The nanobody studied here covers a patch on the bacterial response regulator TmoT made of a short strand and the loops and helices around it. The patch mixes nonpolar side chains with charged ones and offers backbone groups for hydrogen bonding. However plausible they look, all structures and outcomes here are computed, not measured.

Target sequence: MSPMEKRIAVVDDDEAVRESLCALLSSVGYDAKVFASAVDFLDSHESARTHCLIVDLRMPDMTGLELVDRLASQGTKISVILISGNYDDAARSHAKQAGIVALLEKPFSDDVLLDSIRQALC

Starting nanobody: QVQLVESGGGSVQAGGSLRLSCAASGQSLSSLSVGWFRQAPGKEREGVAALQRNGSYAYYADSVKGRFTVSLDNAKNTVYLQMNSLKPEDTALYYCAADGILYYGSIREEDYDYWGQGTQVTVSA

Backbone model:
């Protein structure tokens, strides 16, 4: 695997977010894959090839934290960045226990996201 | 359930070096995120440096980047802050904190659950 070709998965039910993040990540050289739901990501079997997962906290059917818990129960080790419009104390505590790398609140700048990804890929 | 004890503070001339230690008991630091914060007289406490779980990533504030290094010794359950090229503006009470998370690529004191009592660092001109 080339050090310049890191696979970043984006899981968010908002099409505008998926399109915006895919364009940004591709523009800086990442191999970006986008998914409209946590179930779509799980069904894709892309988790073993994913170096960093960017996942929205609040989605229909399976939340971002539920996805992370599911991946952990399967023995999957992916660095995770959680994004949301807001976080309450329970979500922050859950994220810390799950070993999530970073929390970002929407809206966030391109630079903040890219820095967080570099942190996650270390 | 985690107790943190800082040590290694003291007085040093500008340009000098110090190494702070944060020894933990009750839980392994390799399973937690650990951060260093500081509070200068009359100022708010600010994040300085942090390690993610297992030391996989290190955050540094812009004011200390290139001069400070954070590291983990798993065998001693101790996190270190190596401070080089010290400046008078680095004078502060330094705190170790554990069980936090990055927020916007930085660290905030409200995101950390466990805190030490602090160790004083004084840098004279």
């Amino acid at each position: 695997m080339s050090p310049m070709e890191k696979r970043i998965a984006v899981v968010d039910d908002d099409e505008a977010v998926r399109e915006s993040l895919c364009a940004l990540l591709s523009s800086v050289g990442y191999d970006a894959k986008v998914f409209a739901s946590a179930v779509d990501f799980l069904d894709s079997h892309e988790s073993a090839r994913t170096h960093c997962l960017i996942v929205d906290l609040r989605m229909p059917d399976m939340t971002g934290l539920e996805l992370v818990d599911r991946l952990a129960s399967q023995g999957t080790k992916i660095s995770v960045i959680l994004i949301s419009g807001n976080y309450d104390d329970a979500a922050r505590s859950h994220a810390k226990q799950a070993g999530i790398v970073a929390l970002l609140e929407k809206p966030f700048s391109d630079d903040v996201l890219l820095d967080s990804i570099r942190q996650a890929l270390c | 359930q985690v107790q943190l004890v800082e040590s290694g503070g003291g007085s040093v001339q500008a340009g000098g070096s110090l190494r702070l230690s944060c020894a933990a008991s009750g839980q392994s630091l390799s399973s937690l995120s650990v951060g260093w914060f500081r509070q200068a007289p009359g100022k708010e406490r600010e994040g300085v440096a942090a390690l993610q779980r297992n030391g996989s990533y290190a955050y540094y504030a812009d004011s200390v980047k290139g001069r400070f290094t954070v590291s983990l010794d798993n065998a001693k359950n101790t996190v270190y802050l190596q401070m080089n090229s010290l400046k008078p503006e680095d004078t502060a009470l330094y705190y170790c904190a554990a069980d936090g998370i990055l927020y916007y690529g930085s660290i905030r004191e409200e995101d950390y659950d466990y805190w030490g009592q602090g160790t004083q660092v004084t840098v004279s001109a």

Residues are numbered sequentially along each chain, not by an antibody scheme. Each candidate is made from the best design so far, called the reference, and compared with it.

How is Tyr104Glu + Gly105Leu predicted to fare against the reference?

Result: It fares worse. In the binder's CDR3 loop, Tyr104 pairs its backbone with target Leu103 and rests against target Leu104, Glu105 and Val112, while Gly105 only grazes the surface. The candidate cannot be placed reliably. A carboxylate may suit this partly nonpolar, partly acidic spot poorly, but either mutation could be responsible.

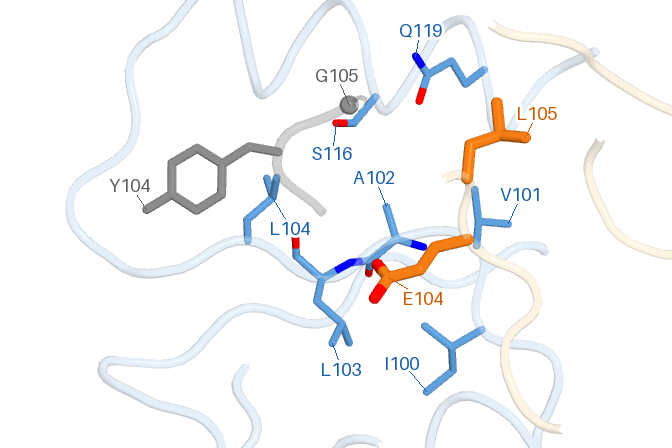
Tyr104Glu + Gly105Leu is laid onto the reference pose near target Leu103, Leu104 and Gln119, with old side chains gray, new ones orange and target residues blue. Only one of the repeated predictions is pictured each time, with dashes for its possible hydrogen bonds; the text goes by what most predictions agree on, which may be fewer bonds.

Does Tyr104Leu + Gly105Ile gain or lose predicted affinity?

Result: Neither; it is about level, and the reference stays. The new leucine only brushes target Arg92 and Leu103, and the isoleucine finds no steady partner. The binder shifts, losing some contacts but forming salt bridges from its Arg53 to target Asp115 and its Asp99 to target Lys96, which may offset the missing ring.

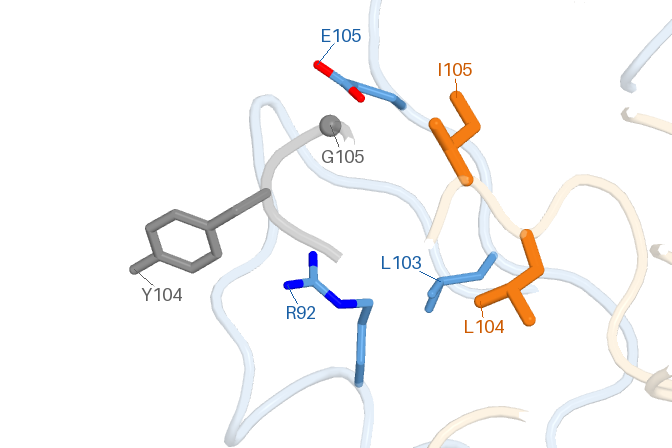
Tyr104Leu + Gly105Ile is shown near target Arg92, Leu103 and Glu105, with the reference laid onto the new pose.

Is Tyr104Phe + Asp113Gln predicted to bind less well than the reference?

Result: Yes, less well. The binder gives up the hydroxyl of Tyr104 and the charge with which Asp113, also in CDR3, bridges to target Lys96. No dependable pose emerges, and the two losses cannot be separated.

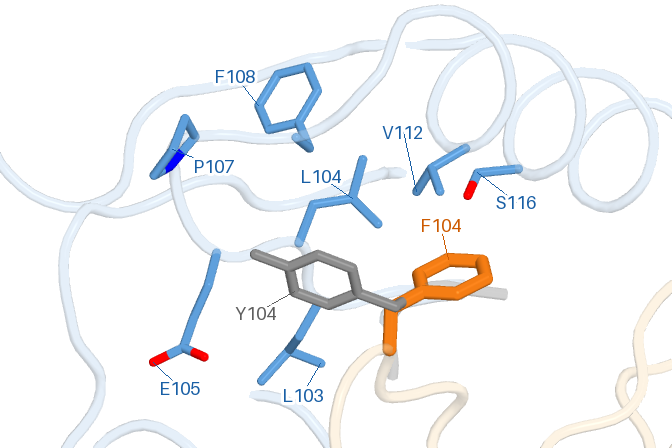
Tyr104Phe is shown with target Leu104, Glu105 and Val112.

Does Tyr57His + Tyr104Val impair modelled binding?

Result: Yes, it is impaired. Binder Tyr57, in CDR2, hydrogen-bonds to target Gln119 and lies against it and target Cys122. Both mutations shrink a contacting side chain, so lost packing is plausible, although the candidate's placement is uncertain.

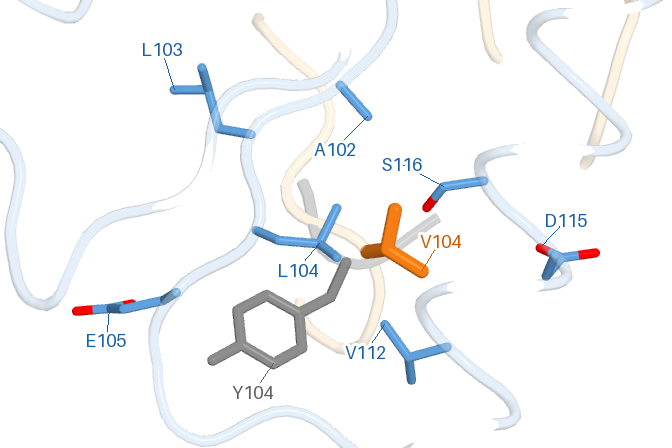
Tyr104Val is shown with target Ala102, Leu104 and Val112.

Will Arg53Lys let the binder engage the target more strongly?

Result: No, it is predicted to engage about as strongly, and is not kept. In CDR2, Arg53 hydrogen-bonds to the backbone of target Lys96 and touches target Gly99. Lysine is also long and positive and may serve similarly, but no reliable pose confirms this.

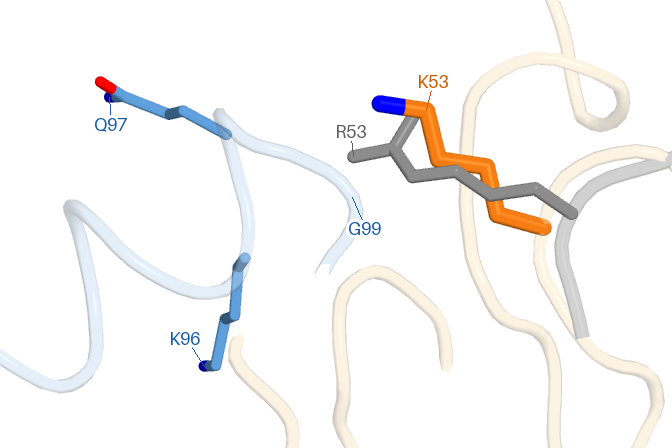
Arg53Lys is shown with target Lys96, Gln97 and Gly99.

Would Tyr103Ala + Gly105Ala likely compromise the binder's hold?

Result: Unlikely; the predicted hold stays about the same, and the reference stands. Alanine removes the CDR3 side chain that lies against target Glu105 and hydrogen-bonds to it. That contact seems dispensable in this design, though the candidate's own contacts are unresolved.

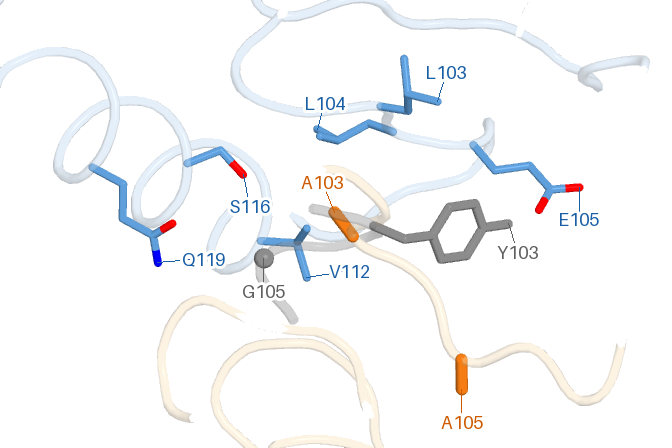
Tyr103Ala + Gly105Ala is shown with target Leu104, Glu105 and Gln119.

How does Asp113Pro compare with the reference?

Result: It is predicted to fare worse. Proline cannot make the salt bridge to target Lys96, and it also restricts the loop's backbone. The pose is uncertain, but both candidates lacking binder Asp113 fall behind, suggesting that its charge matters.

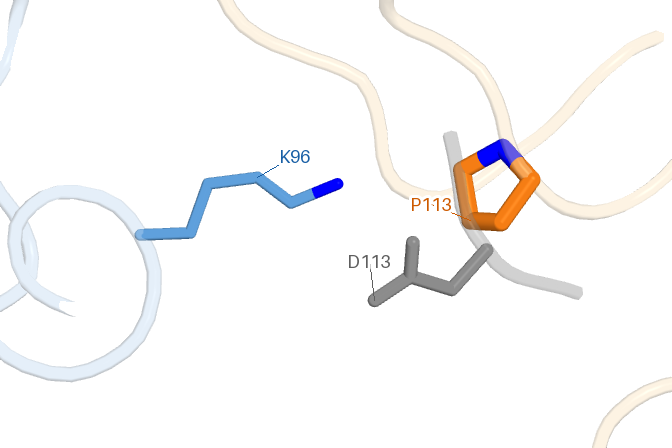
Asp113Pro is shown with target Lys96.

Does Ile101Val gain or lose affinity for the target?

Result: It gains greatly in predicted affinity and becomes the reference. In CDR3, Ile101 lies against target Ala95, Lys96, Ile100 and Leu103. Valine, one carbon smaller, meets target Lys96 and Ala102, and the binder shifts. Its Arg53 leaves the backbone of target Lys96 to hydrogen-bond with both the backbone and side chain of target Gln119, which binder Tyr57 releases. The benefit probably comes from this reseating more than from valine's own contacts.

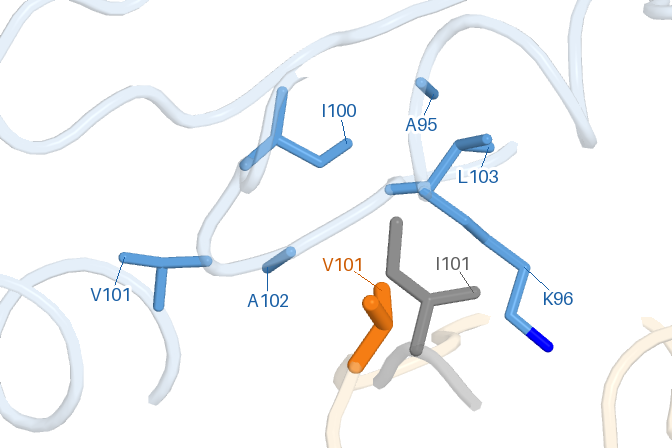
Ile101Val is shown with target Ala95, Lys96, Ala102 and Leu103.

Is Asp111Glu expected to bind less well than the reference?

Result: Yes, far less well. Binder Asp111, in CDR3, sits against target Arg92 in a salt bridge, and its backbone hydrogen-bonds to target Lys96. Glutamate trades all this for a hydrogen bond to target Tyr87. The charge is unchanged, so the extra length apparently puts it in a less useful place.

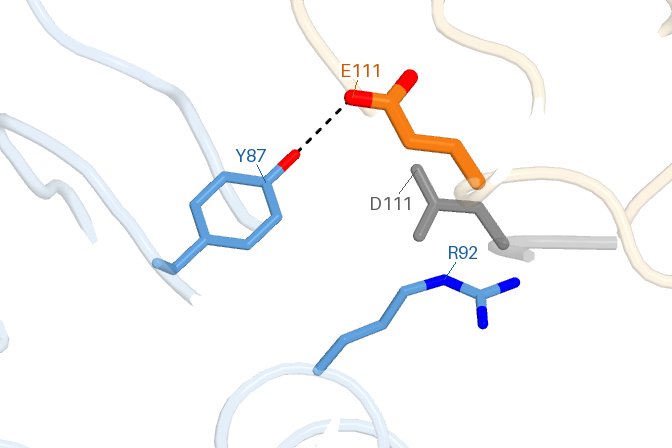
Asp111Glu is shown with target Tyr87 and Arg92.

Does Tyr57Pro impair binding?

Result: Yes, predicted binding is severely impaired. In the reseated binder, Tyr57 leans on target Val112 and Asp115. Proline lacks the aromatic ring and could distort CDR2, and without a trustworthy pose either explanation remains open.

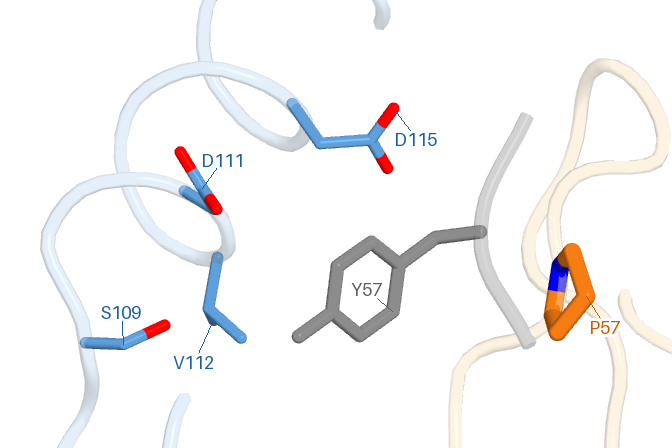
Tyr57Pro is laid onto the reference pose near target Val112 and Asp115.

Will Tyr57Trp + Ser106Asn let the binder engage more strongly?

Result: No, it is predicted to engage less strongly. Tryptophan keeps the contact with target Val112 but loses Asp115. In CDR3, Ser106 hydrogen-bonds to target Glu105 through both backbone and side chain, whereas asparagine merely skims it. New packing between binder Arg108 and target Arg92 apparently fails to cover these losses.

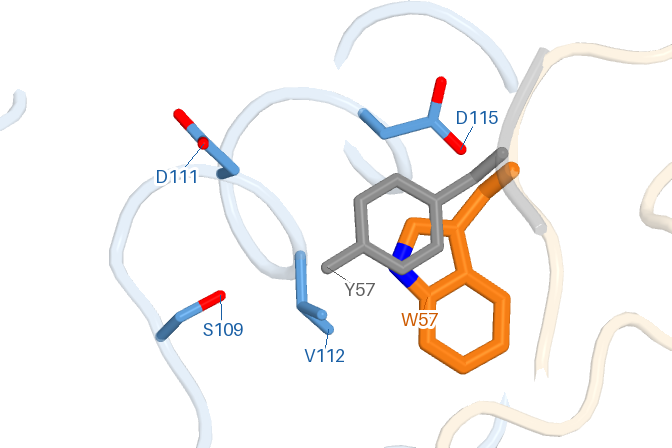
Tyr57Trp is shown with target Ser109, Val112 and Asp115.

Would Tyr104Leu likely compromise the binder's hold?

Result: Yes, the predicted hold is much weaker. Binder Tyr104 now nestles among target Ala102, Leu104, Val112, Asp115 and Ser116, hydrogen-bonds to Asp115, and pairs its backbone with target Leu103 and Glu105. Leucine has neither the ring's reach nor its hydroxyl, and yields no reliable pose. It is tolerated alongside Gly105Ile in the starting design, so the need for tyrosine seems to depend on the pose or neighbouring residues.

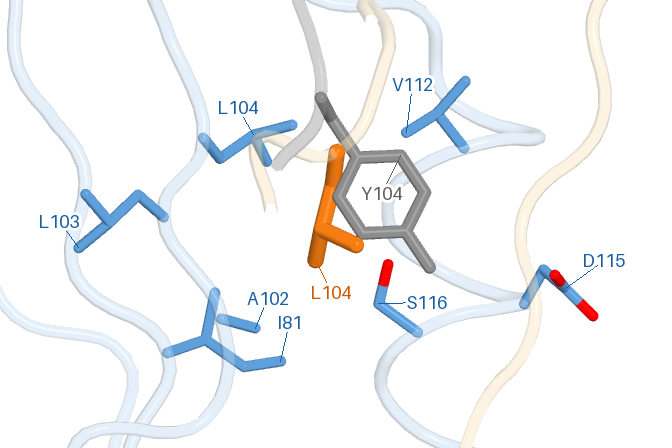
Tyr104Leu is shown with target Ala102, Leu104, Val112 and Asp115.

How is Leu102Tyr + Tyr103Gln predicted to fare?

Result: It fares far worse. Binder Leu102 pairs its backbone with target Val101 and Leu103, as adjacent strands do, and fits against target Ala102 and Gln119. Binder Tyr103 covers target Leu103. A bulkier residue at 102 might disturb the pairing, and glutamine might lose packing, but the pose is unresolved and neither mutation is tested alone.

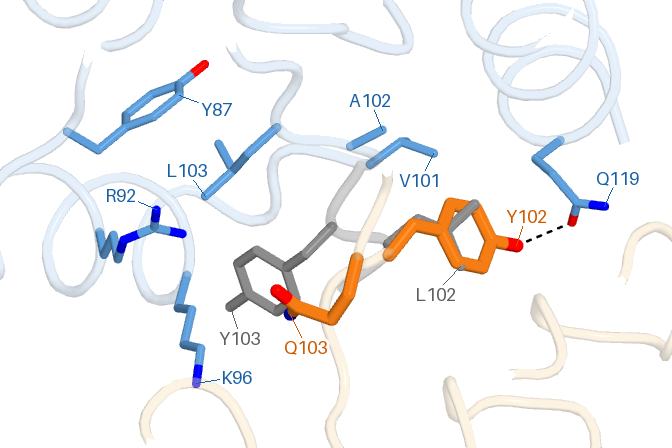
Leu102Tyr + Tyr103Gln is shown with target Val101, Ala102, Leu103 and Gln119.

Does Gly100Arg + Asp111Trp gain or lose affinity?

Result: It gains predicted affinity, and both mutations join Ile101Val in the reference. In CDR3, Gly100 has no steady partner, whereas arginine reaches the backbone of target Lys96 with a hydrogen bond. Tryptophan gives up the salt bridge to target Arg92 but spreads across target Tyr87, Arg92 and Leu103. A broad ring suits aromatic, guanidinium and aliphatic neighbours, so packing may replace charge pairing here, although neither mutation can be credited alone.

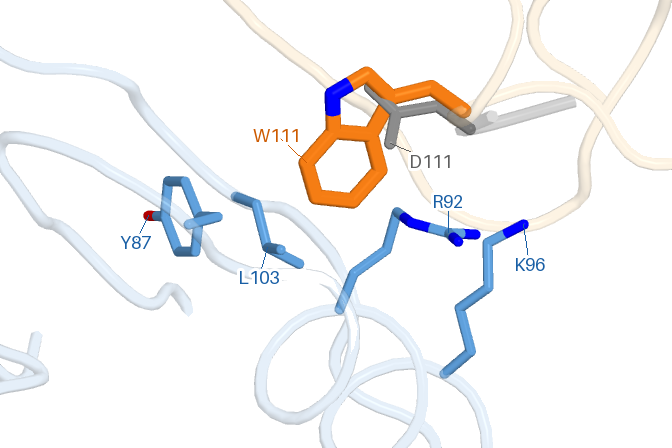
Asp111Trp is shown with target Tyr87, Arg92, Lys96 and Leu103.

Does Ser31Arg + Gln52Glu bind less well than the reference?

Result: Yes, it is predicted to bind less well. Binder position 31, in CDR1, makes no steady contact before or after. In CDR2, Gln52 lightly touches target Asp115, while glutamate does not and may be repelled. Binder Arg53 also loses its bond to the backbone of target Gln119. Like charges draw close too, binder Arg108 to target Arg92 and binder Glu110 to target Asp89, so the cost may be partly indirect.

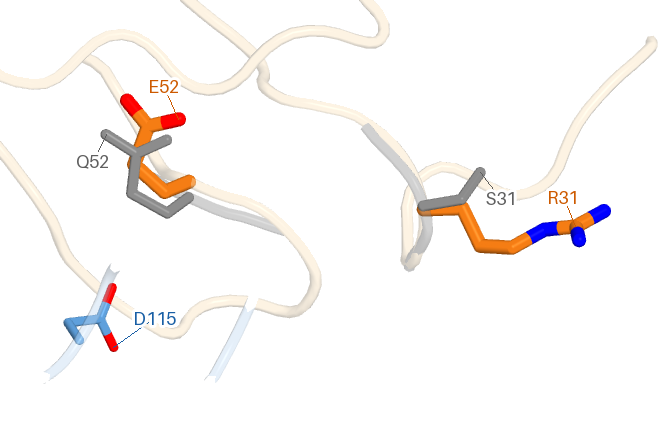
Ser31Arg + Gln52Glu is shown with target Asp115.

Does Ser56Ala + Arg100Leu impair computed binding?

Result: Yes, it is impaired. In CDR2, Ser56 hydrogen-bonds to target Asp115 and Gln119, which alanine's methyl group cannot do. Leucine loses arginine's bond to the backbone of target Lys96 and finds no lasting substitute. Either loss could explain the decline.

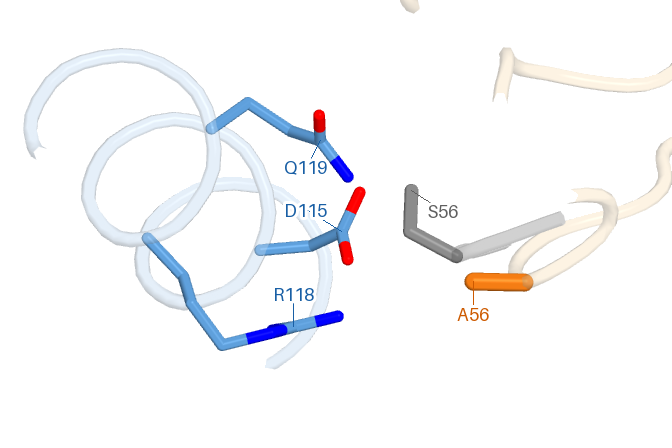
Ser56Ala is shown with target Asp115, Arg118 and Gln119.

The best design overall carries Gly100Arg + Ile101Val + Asp111Trp. It is predicted to bind far better than the starting nanobody, and its interface is modelled with confidence.

Final sequence: QVQLVESGGGSVQAGGSLRLSCAASGQSLSSLSVGWFRQAPGKEREGVAALQRNGSYAYYADSVKGRFTVSLDNAKNTVYLQMNSLKPEDTALYYCAADRVLYYGSIREEWYDYWGQGTQVTVSA

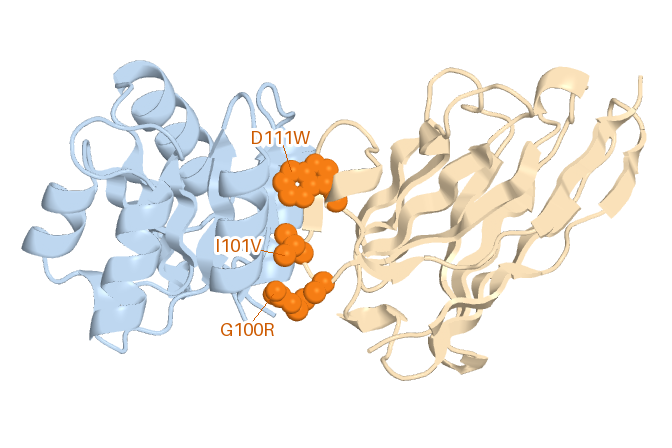
The whole final complex shows the target in pale blue and the binder in pale orange, with the side chains of Gly100Arg + Ile101Val + Asp111Trp as orange spheres.

Against this surface of TmoT, the predictions favor a CDR3 that pairs its backbone with the target's stretch from Val101 to Glu105. Binder Leu102 and Tyr104 carry that pairing, with the tyrosine also supplying a ring for nonpolar packing and a hydroxyl for target Asp115. Valine in place of isoleucine at binder position 101 gives the clearest gain, apparently by letting the whole binder settle differently.

Around this core, the favored binder meets target Lys96 with acidic Asp99 and Asp113 and a hydrogen bond from Arg100. It lays Trp111 over target Tyr87, Arg92 and Leu103, and offers Tyr103, Ser106 and positive Arg108 to target Glu105. In CDR2, it uses Arg53 and Ser56 for hydrogen bonds around target Asp115 and Gln119, and Tyr57 for packing.

The predictions argue against proline at binder positions 57 and 113, glutamate at 111, and leucine at 104 once the binder is reseated. Paired mutations suggest, less firmly, avoiding extra bulk at 57, 102 or 106, an acid at 52, and nonpolar replacements at 56 or 100.